# Designing a nanobody against GDP-mannose pyrophosphatase

The target is a bacterial GDP-mannose pyrophosphatase: MNKAIVNHTALIRKGRVFDFYAENVTLPNGVTMDMEVIRHPGAAAIVAVLDDGRILLLKQYRHAVGGFIWEIPAGTLDPGEDVDTCAARELTEETGYTAGQIEKLAEILPLPAYSDERIYLYLATGLSLAEQNLDEDELLFVHPVALSDALGMVADGTIQDAKTIAGLHLAAARLVKPENVQR

The starting nanobody, numbered sequentially like the target, is: DVQLVESGGGLVQPGGSLRLSCAYSGSNIRFDFVDWYRQAPGKERELVAGIQSRDYADADSTNYADSVKGRFTISRDSAKNTVYLQMNSLKPEDTAVYYCNAILLQGSKASEYWGQGTQVTVSS

Structure prediction before any mutation:
Amino acid sequence: MNKAIVNHTALIRKGRVFDFYAENVTLPNGVTMDMEVIRHPGAAAIVAVLDDGRILLLKQYRHAVGGFIWEIPAGTLDPGEDVDTCAARELTEETGYTAGQIEKLAEILPLPAYSDERIYLYLATGLSLAEQNLDEDELLFVHPVALSDALGMVADGTIQDAKTIAGLHLAAARLVKPENVQR
Amino acid sequence: DVQLVESGGGLVQPGGSLRLSCAYSGSNIRFDFVDWYRQAPGKERELVAGIQSRDYADADSTNYADSVKGRFTISRDSAKNTVYLQMNSLKPEDTAVYYCNAILLQGSKASEYWGQGTQVTVSS
């Protein structure tokens, strides 16, 4: 089975973060149709764990959902930026902490039905306080929360953000193992 | 200037009830994300309950820590600029200073406010 053939691509709108296209495609089954596609540079998201086991959650404003929601720190890759570098940079910019260790947990596709966005999930430990550096339009507040309480907030629907749900569960699995097993 | 003031704390026996209030002052301001936190001696501050209003919803959404579900109820009276925490079936483990936290937008800026705290003591 071959991939779809892109017959024509039209830029509908160049956004601040992503670009919106209309593409005429012939799918591998021979059907030709128009599809709307968002092209996104990608993002890193970080589960950052304090020495006492609390994680750094954010109350972050998201206009698209009409208010503040709970999220882990995350940010969009700069052009040409390595994903590990983006994770470290975004953690410090949004929370004011630097990590002594940072490791990849997973890659996720949050919205593959219409976006190619890929989010790289990280676990950060060995945190040290530095300086926060928020953009003027970033509306967020840092709230350390015990990991067990955060998982409870996922279970009761308080945390609804997909990358946060995935990151918290993957981090919880990793943290239970590593203290008794190296790697 | 906006100020958050907690009240309603006190000494109560196990199994008793208290109602905490978080009142705010200020003109042309509405809190859309209000939480109650608590901090016991020697422990970190922990989230207890939250209430949020959304542009797309008819009613507020609420959430509770597992330790208080079924015993505590958060509610809002917008006419009085007040958020309440009704605490029933109180246990010694609920002893803490309770803090109100609120976030609001004013123009293009968000500001976070904390109250001074109110003591709740559950003891014989």

All structures and binding outcomes here are computed predictions rather than measurements.

## The CDR loops around the target's Phe68

What happens when the binder takes leucine in place of Arg54 and glutamate in place of Asp55 in CDR2, plus leucine in place of Glu112 in CDR3? The mutant is computed to be strongly unfavorable, so the starting design remains the parent, the best design so far. The two original CDR2 residues only graze the target, whereas Glu112 lies against the target's Phe141 and hydrogen-bonds to its His143. A leucine side chain cannot make that bond, a possible cause, but the mutant has no reliable pose to inspect.

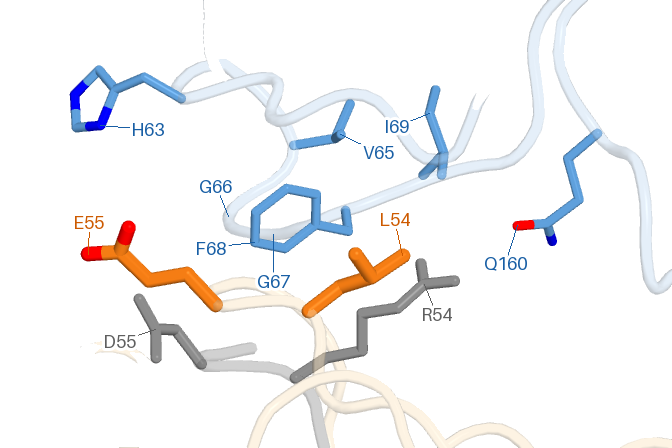
Leucine in place of binder Arg54 and glutamate in place of Asp55, old side chains gray and new ones orange, with target residues including Val65, Gly66 and Phe68 in blue. Only one of the repeated predictions is pictured each time, with dashes for its possible hydrogen bonds; the text goes by what most predictions agree on, which may be fewer bonds.

How does the binder fare with tyrosine in place of Phe33 in CDR1 and threonine in place of Ala110 in CDR3? The pair is computed to be highly unfavorable and is dropped. In the parent, Phe33 nestles among the target's Lys59, Phe68, Ile69 and Trp70, while Ala110 touches target Phe68 and Leu139. Both mutations bring hydroxyl groups toward largely nonpolar surfaces, which may be why the mutant cannot be placed with confidence.

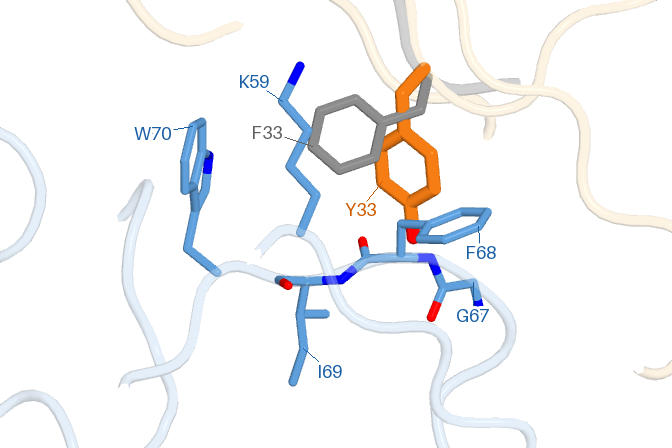
Tyrosine in place of binder Phe33, overlaid on the parent's pose, with target Lys59, Phe68, Ile69 and Trp70.

What if CDR3 carries isoleucine in place of Leu105, isoleucine in place of Ser108 and leucine in place of Ala110? This set is computed to be very unfavorable, and the parent stays. The binder's Leu105 only brushes target Tyr61, and its Ser108 has no lasting partner. Leucine might be too bulky where Ala110 meets the target's Phe68 and Leu139, though three mutations and an uncertain pose leave the cause open.

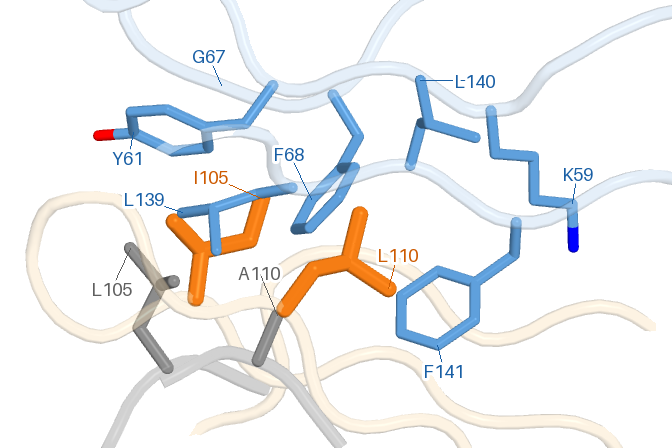
Leucine in place of binder Ala110 and isoleucine in place of Leu105, overlaid on the parent's pose, with target Tyr61, Phe68 and Leu139.

## The target's Lys59 and the edges of the site

What does asparagine in place of Asp35, in CDR1, do alone? It is computed to be strongly unfavorable and is not kept. The parent's Asp35 forms a salt bridge with the target's Lys59, and the mutant finds no convincing binding mode. Because asparagine keeps nearly the same shape while removing the charge, the charge is probably what matters.

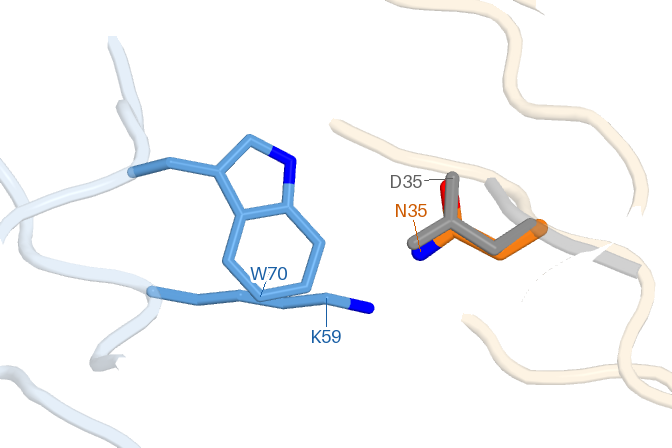
Asparagine in place of binder Asp35, overlaid on the parent's pose, with target Lys59 and Trp70.

And serine in place of Ala110, in CDR3? The change is computed to be unfavorable, so alanine stays. Its methyl group rests on the target's Phe68 and Leu139, while the serine mutant has no dependable pose. A hydroxyl is costly to bury without a hydrogen-bond partner, which suggests that this spot prefers a nonpolar side chain.

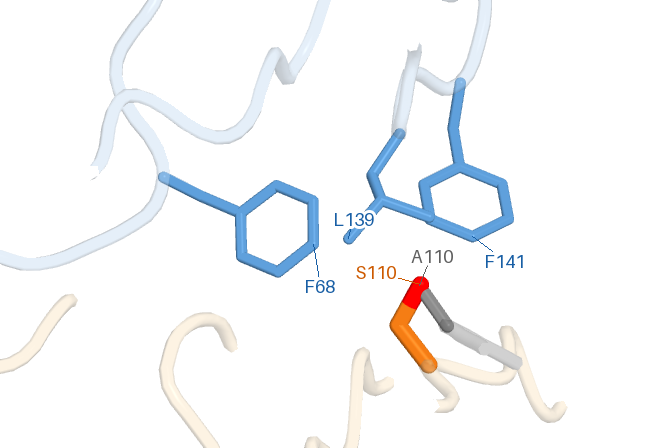
Serine in place of binder Ala110, with target Phe68, Leu139 and Phe141.

What follows from glutamate in place of Tyr56, in CDR2? The mutation is computed to be roughly neutral, and the parent is retained. Tyrosine leans on the target's Val65 and Gly66, whereas glutamate makes no persistent contact. That packing therefore seems to contribute little.

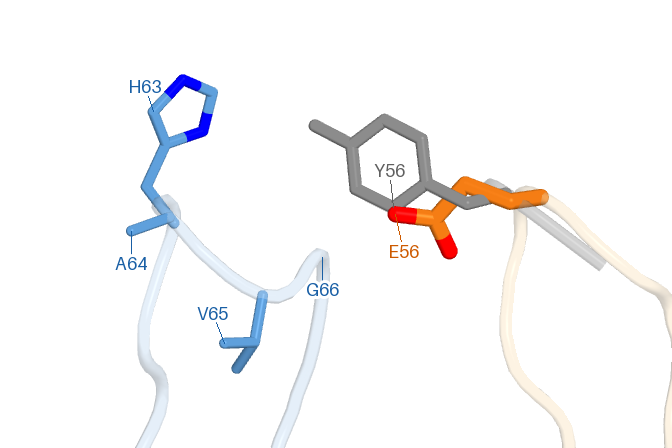
Glutamate in place of binder Tyr56, with target His63, Ala64, Val65 and Gly66.

How about phenylalanine in place of Asp32 in CDR1, together with valine in place of Ala110 in CDR3? This mutant is computed to be favorable and becomes the parent. Asp32 has no regular partner, but the new ring reaches the target's Phe68. Valine keeps alanine's contact with target Leu139 and trades Phe68 for Phe141. Added nonpolar packing is a plausible explanation, although neither mutation can be credited alone.

Other contacts shift too. The binder's Gln52 gains a hydrogen bond to the backbone of target Phe68, and binder Asp55 gains one to target Tyr61, while binder Asp66 approaches the like-charged target Asp156. The binder's Phe33 and Tyr37 stop packing against target Trp70 and His143, respectively, and binder Glu44 loses its salt bridge to target Arg54.

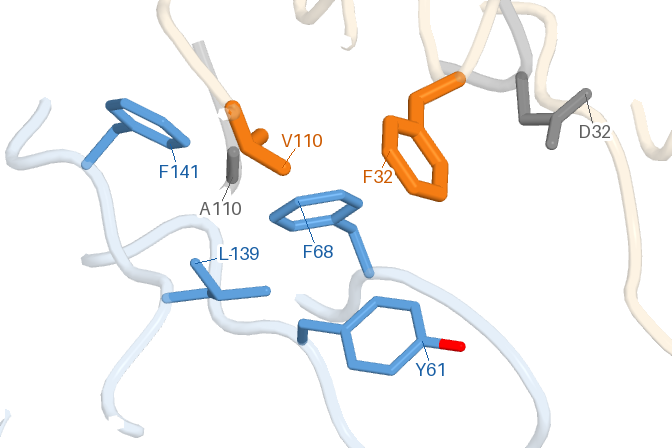
Valine in place of binder Ala110 and phenylalanine in place of Asp32, with target Tyr61, Phe68, Leu139 and Phe141.

What do serine in place of Asp35 in CDR1 and methionine in place of Gln52 in CDR2 do to this parent? Together they are computed to be highly unfavorable, and both are discarded. Serine cannot form the salt bridge to target Lys59, and methionine cannot replace glutamine's side-chain hydrogen bonding at the backbone of target Phe68. Either loss could explain why no trustworthy pose emerges.

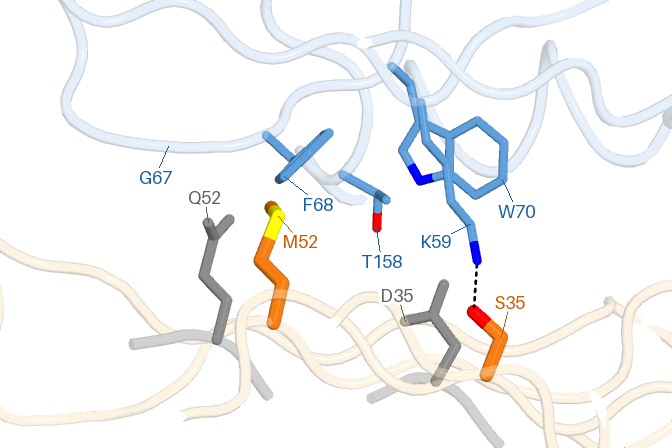
Methionine in place of binder Gln52 and serine in place of Asp35, with target Lys59, Gly67 and Phe68.

## CDR1, CDR3 and the target's strands

What comes of glutamate in place of Asp55 in CDR2, with aspartate in place of both Ile103 and Glu112 in CDR3? The combination is computed to be strongly unfavorable and is set aside. The parent's Ile103 sits against target Lys59, Phe68 and Phe141, so aspartate would put a charge beside two aromatic rings. Altered side-chain lengths at binder positions 55 and 112 could also break the hydrogen bonds to target Tyr61 and His143. With the mutant's placement uncertain, these remain inferences.

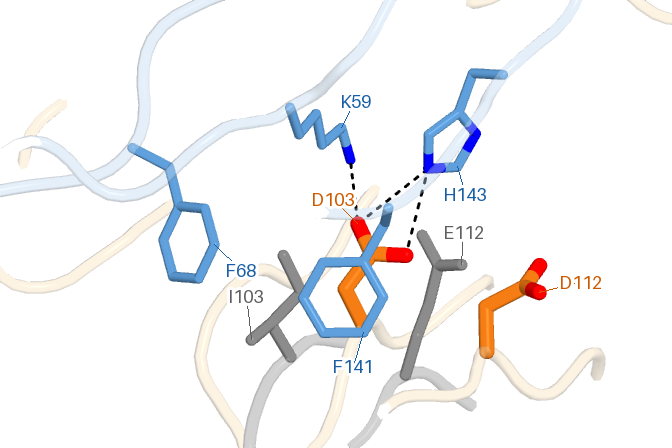
Aspartate in place of binder Ile103 and Glu112, with target Lys59, Phe68, Phe141 and His143.

What is the effect of leucine in place of Phe33, in CDR1? On its own it is computed to be favorable, and it is carried forward. Phenylalanine touches the target's Lys59 and Phe68, and leucine keeps only Phe68. Meanwhile the binder's framework Tyr37 gains a hydrogen bond to target Lys59, and binder Gln52 settles against target Gly67. A smaller, still nonpolar side chain may leave the lysine room to reach another polar partner.

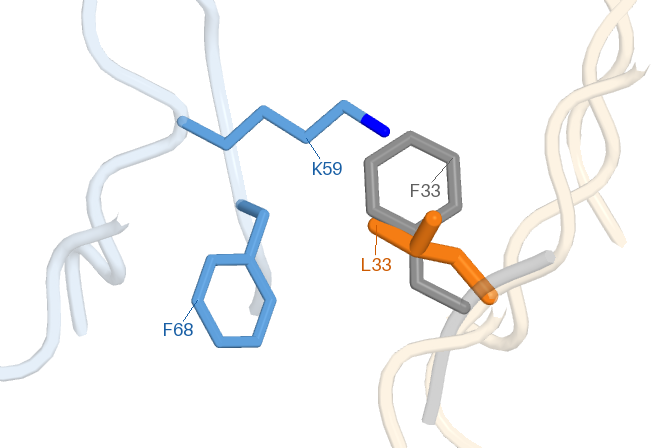
Leucine in place of binder Phe33, with target Lys59 and Phe68.

How does the new parent respond to glutamate in place of Asp35 in CDR1, with phenylalanine in place of Ile103 and leucine in place of Glu112 in CDR3? The mutant is computed to be very unfavorable and goes no further. It has no well-defined pose, and each mutation is a suspect. Glutamate keeps the charge facing target Lys59 but lengthens its reach, phenylalanine may crowd target Phe68 and Phe141, and leucine gives up the hydrogen bond to target His143.

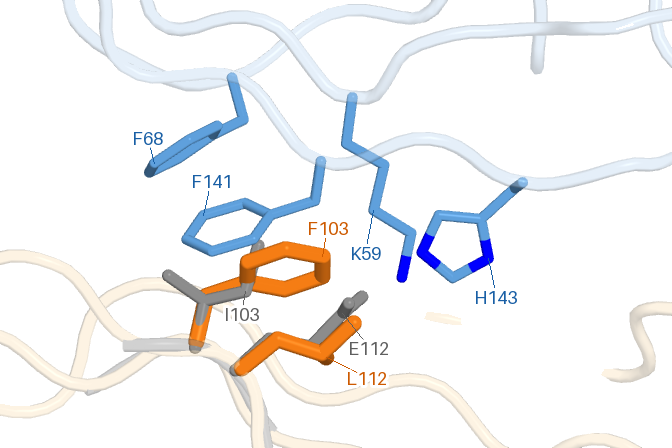
Phenylalanine in place of binder Ile103 and leucine in place of Glu112, overlaid on the parent's pose, with target Lys59, Phe68, Phe141 and His143.

## CDR2 and its neighboring loops

What about arginine in place of Tyr56 in CDR2, with lysine in place of Leu105 and glycine in place of Ser111 in CDR3? The three are computed to be favorable together, and all enter the parent. Tyr56, by now resting against the target's His63, gives way to an arginine that hydrogen-bonds to that residue's backbone. Before and after, binder position 105 lacks a stable contact and position 111 only skims target Phe141. The binder's Val110 loses its packing with that ring. The new bond may explain the gain, but no mutant isolates it.

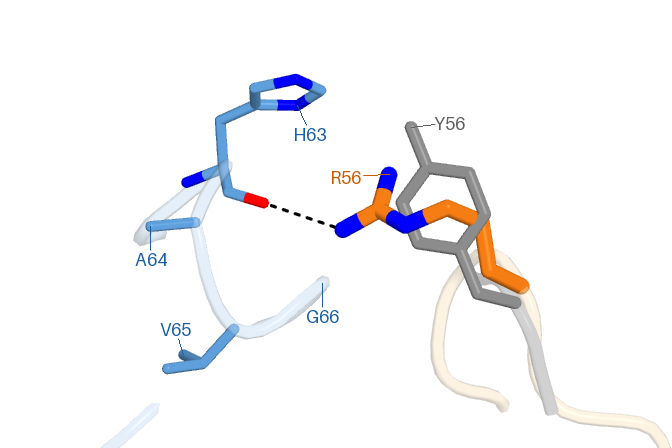
Arginine in place of binder Tyr56, with target His63, Ala64, Val65 and Gly66.

Where do valine in place of Asp55 in CDR2 and serine in place of Ile103 in CDR3 lead? The result is computed to be strongly unfavorable, leaving the parent unchanged. Valine cannot reproduce the aspartate's hydrogen bond to target Tyr61. Serine is small and polar, and probably fills isoleucine's space among target Lys59, Phe68 and Phe141 poorly. The modelled complex is too uncertain to confirm either effect.

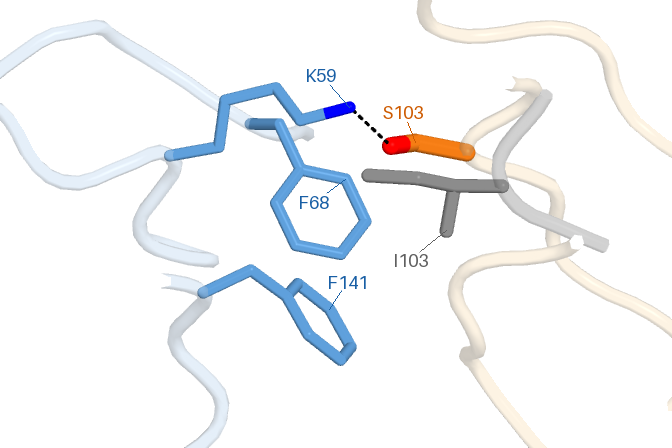
Serine in place of binder Ile103, with target Lys59, Phe68 and Phe141.

What if each CDR changes, with glutamate in place of Leu33, isoleucine in place of Arg54 and tyrosine in place of Glu112? This mutant is computed to be highly unfavorable, and none of it is kept. In the parent, Leu33 contacts the target's Phe68, binder Arg54 hydrogen-bonds to that residue's backbone, and binder Glu112 engages target Phe141 and His143. No credible pose remains, perhaps because of a buried charge, a lost bond or an oversized ring.

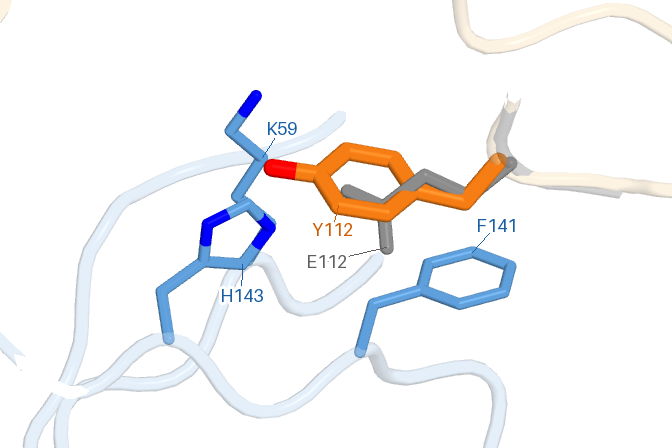
Tyrosine in place of binder Glu112, overlaid on the parent's pose, with target Lys59, Phe141 and His143.

How do tyrosine in place of Phe32, glycine in place of Arg56 and threonine in place of Ile103, again one per CDR, compare with the parent? They are computed to be unfavorable by a wide margin and are dropped. Tyrosine preserves the packing with target Tyr61 and Phe68, but glycine loses the bond to target His63. Threonine still touches target Phe68 and Phe141 but no longer Lys59, which also loses its hydrogen bond with binder Tyr37. These losses seem to outweigh new packing by the binder's Leu33, Arg54 and Val110 against target Lys59, Gly66 and Phe141, respectively.

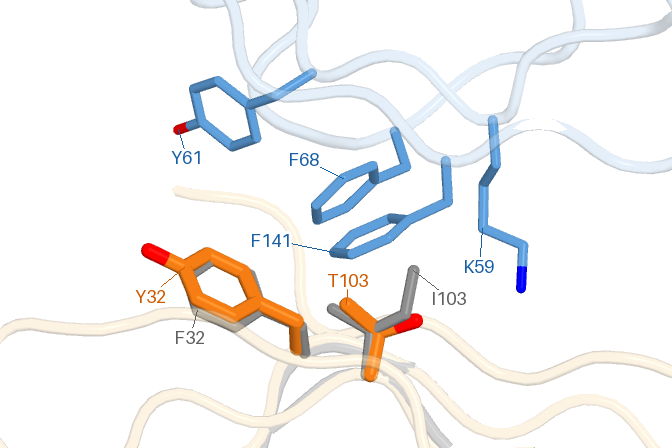
Threonine in place of binder Ile103 and tyrosine in place of Phe32, with target Lys59, Tyr61, Phe68 and Phe141.

What does leucine in place of Asp55, in CDR2, do by itself? It is computed to make little difference, so the parent stands. The hydrogen bond to target Tyr61 disappears, but the packing and the backbone-to-backbone bond with target Gly66 survive, and binder Arg54 now also rests on that glycine. The aspartate side chain appears dispensable, which hints that the earlier mutants at this position suffer mainly from their accompanying mutations.

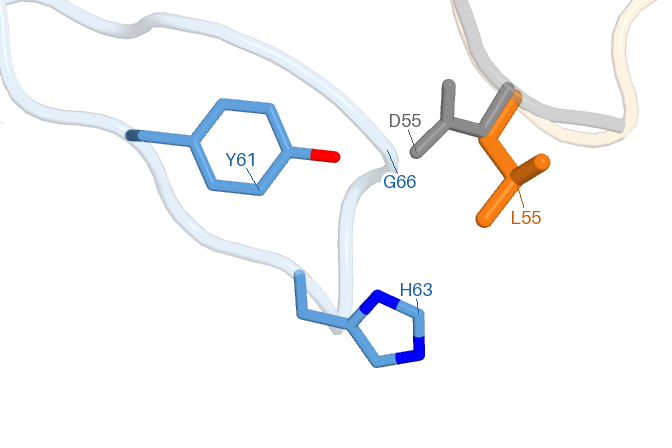
Leucine in place of binder Asp55, with target Tyr61, His63 and Gly66.

## The whole interface

The best design carries Phe32, Leu33, Arg56, Lys105, Val110 and Gly111. It is computed to be far more favorable than the start, with a confidently predicted interface.

Its sequence is: DVQLVESGGGLVQPGGSLRLSCAYSGSNIRFFLVDWYRQAPGKERELVAGIQSRDRADADSTNYADSVKGRFTISRDSAKNTVYLQMNSLKPEDTAVYYCNAILKQGSKVGEYWGQGTQVTVSS

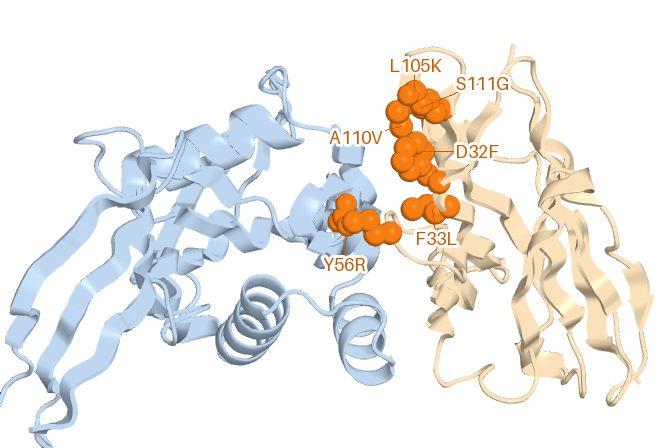
The final complex, with the target pale blue, the binder pale orange and the side chains that differ from the start as orange spheres.

The predictions favor a binder that gives the target's Lys59 polar partners and covers the nearby aromatic rings. Binder Asp35 supplies the negative charge, supported by hydrogen bonds from Tyr37 and Asn101. Leucine is preferred to phenylalanine at binder position 33, against target Phe68. Evidence from combined mutations points to phenylalanine at binder position 32, isoleucine at 103 and a compact nonpolar residue such as valine at 110, with glutamate at 112 to meet target His143.

CDR2 mostly bonds to the target's backbone, through the binder's Gln52, Arg54, Asp55 and Arg56, and positions 55 and 56 each tolerate a very different side chain. The predictions argue most directly against removing the charge at binder position 35 or adding a hydroxyl at 110. Every mutant that replaces the binder's Ile103 or Glu112 is also computed to be strongly unfavorable, though always alongside other mutations.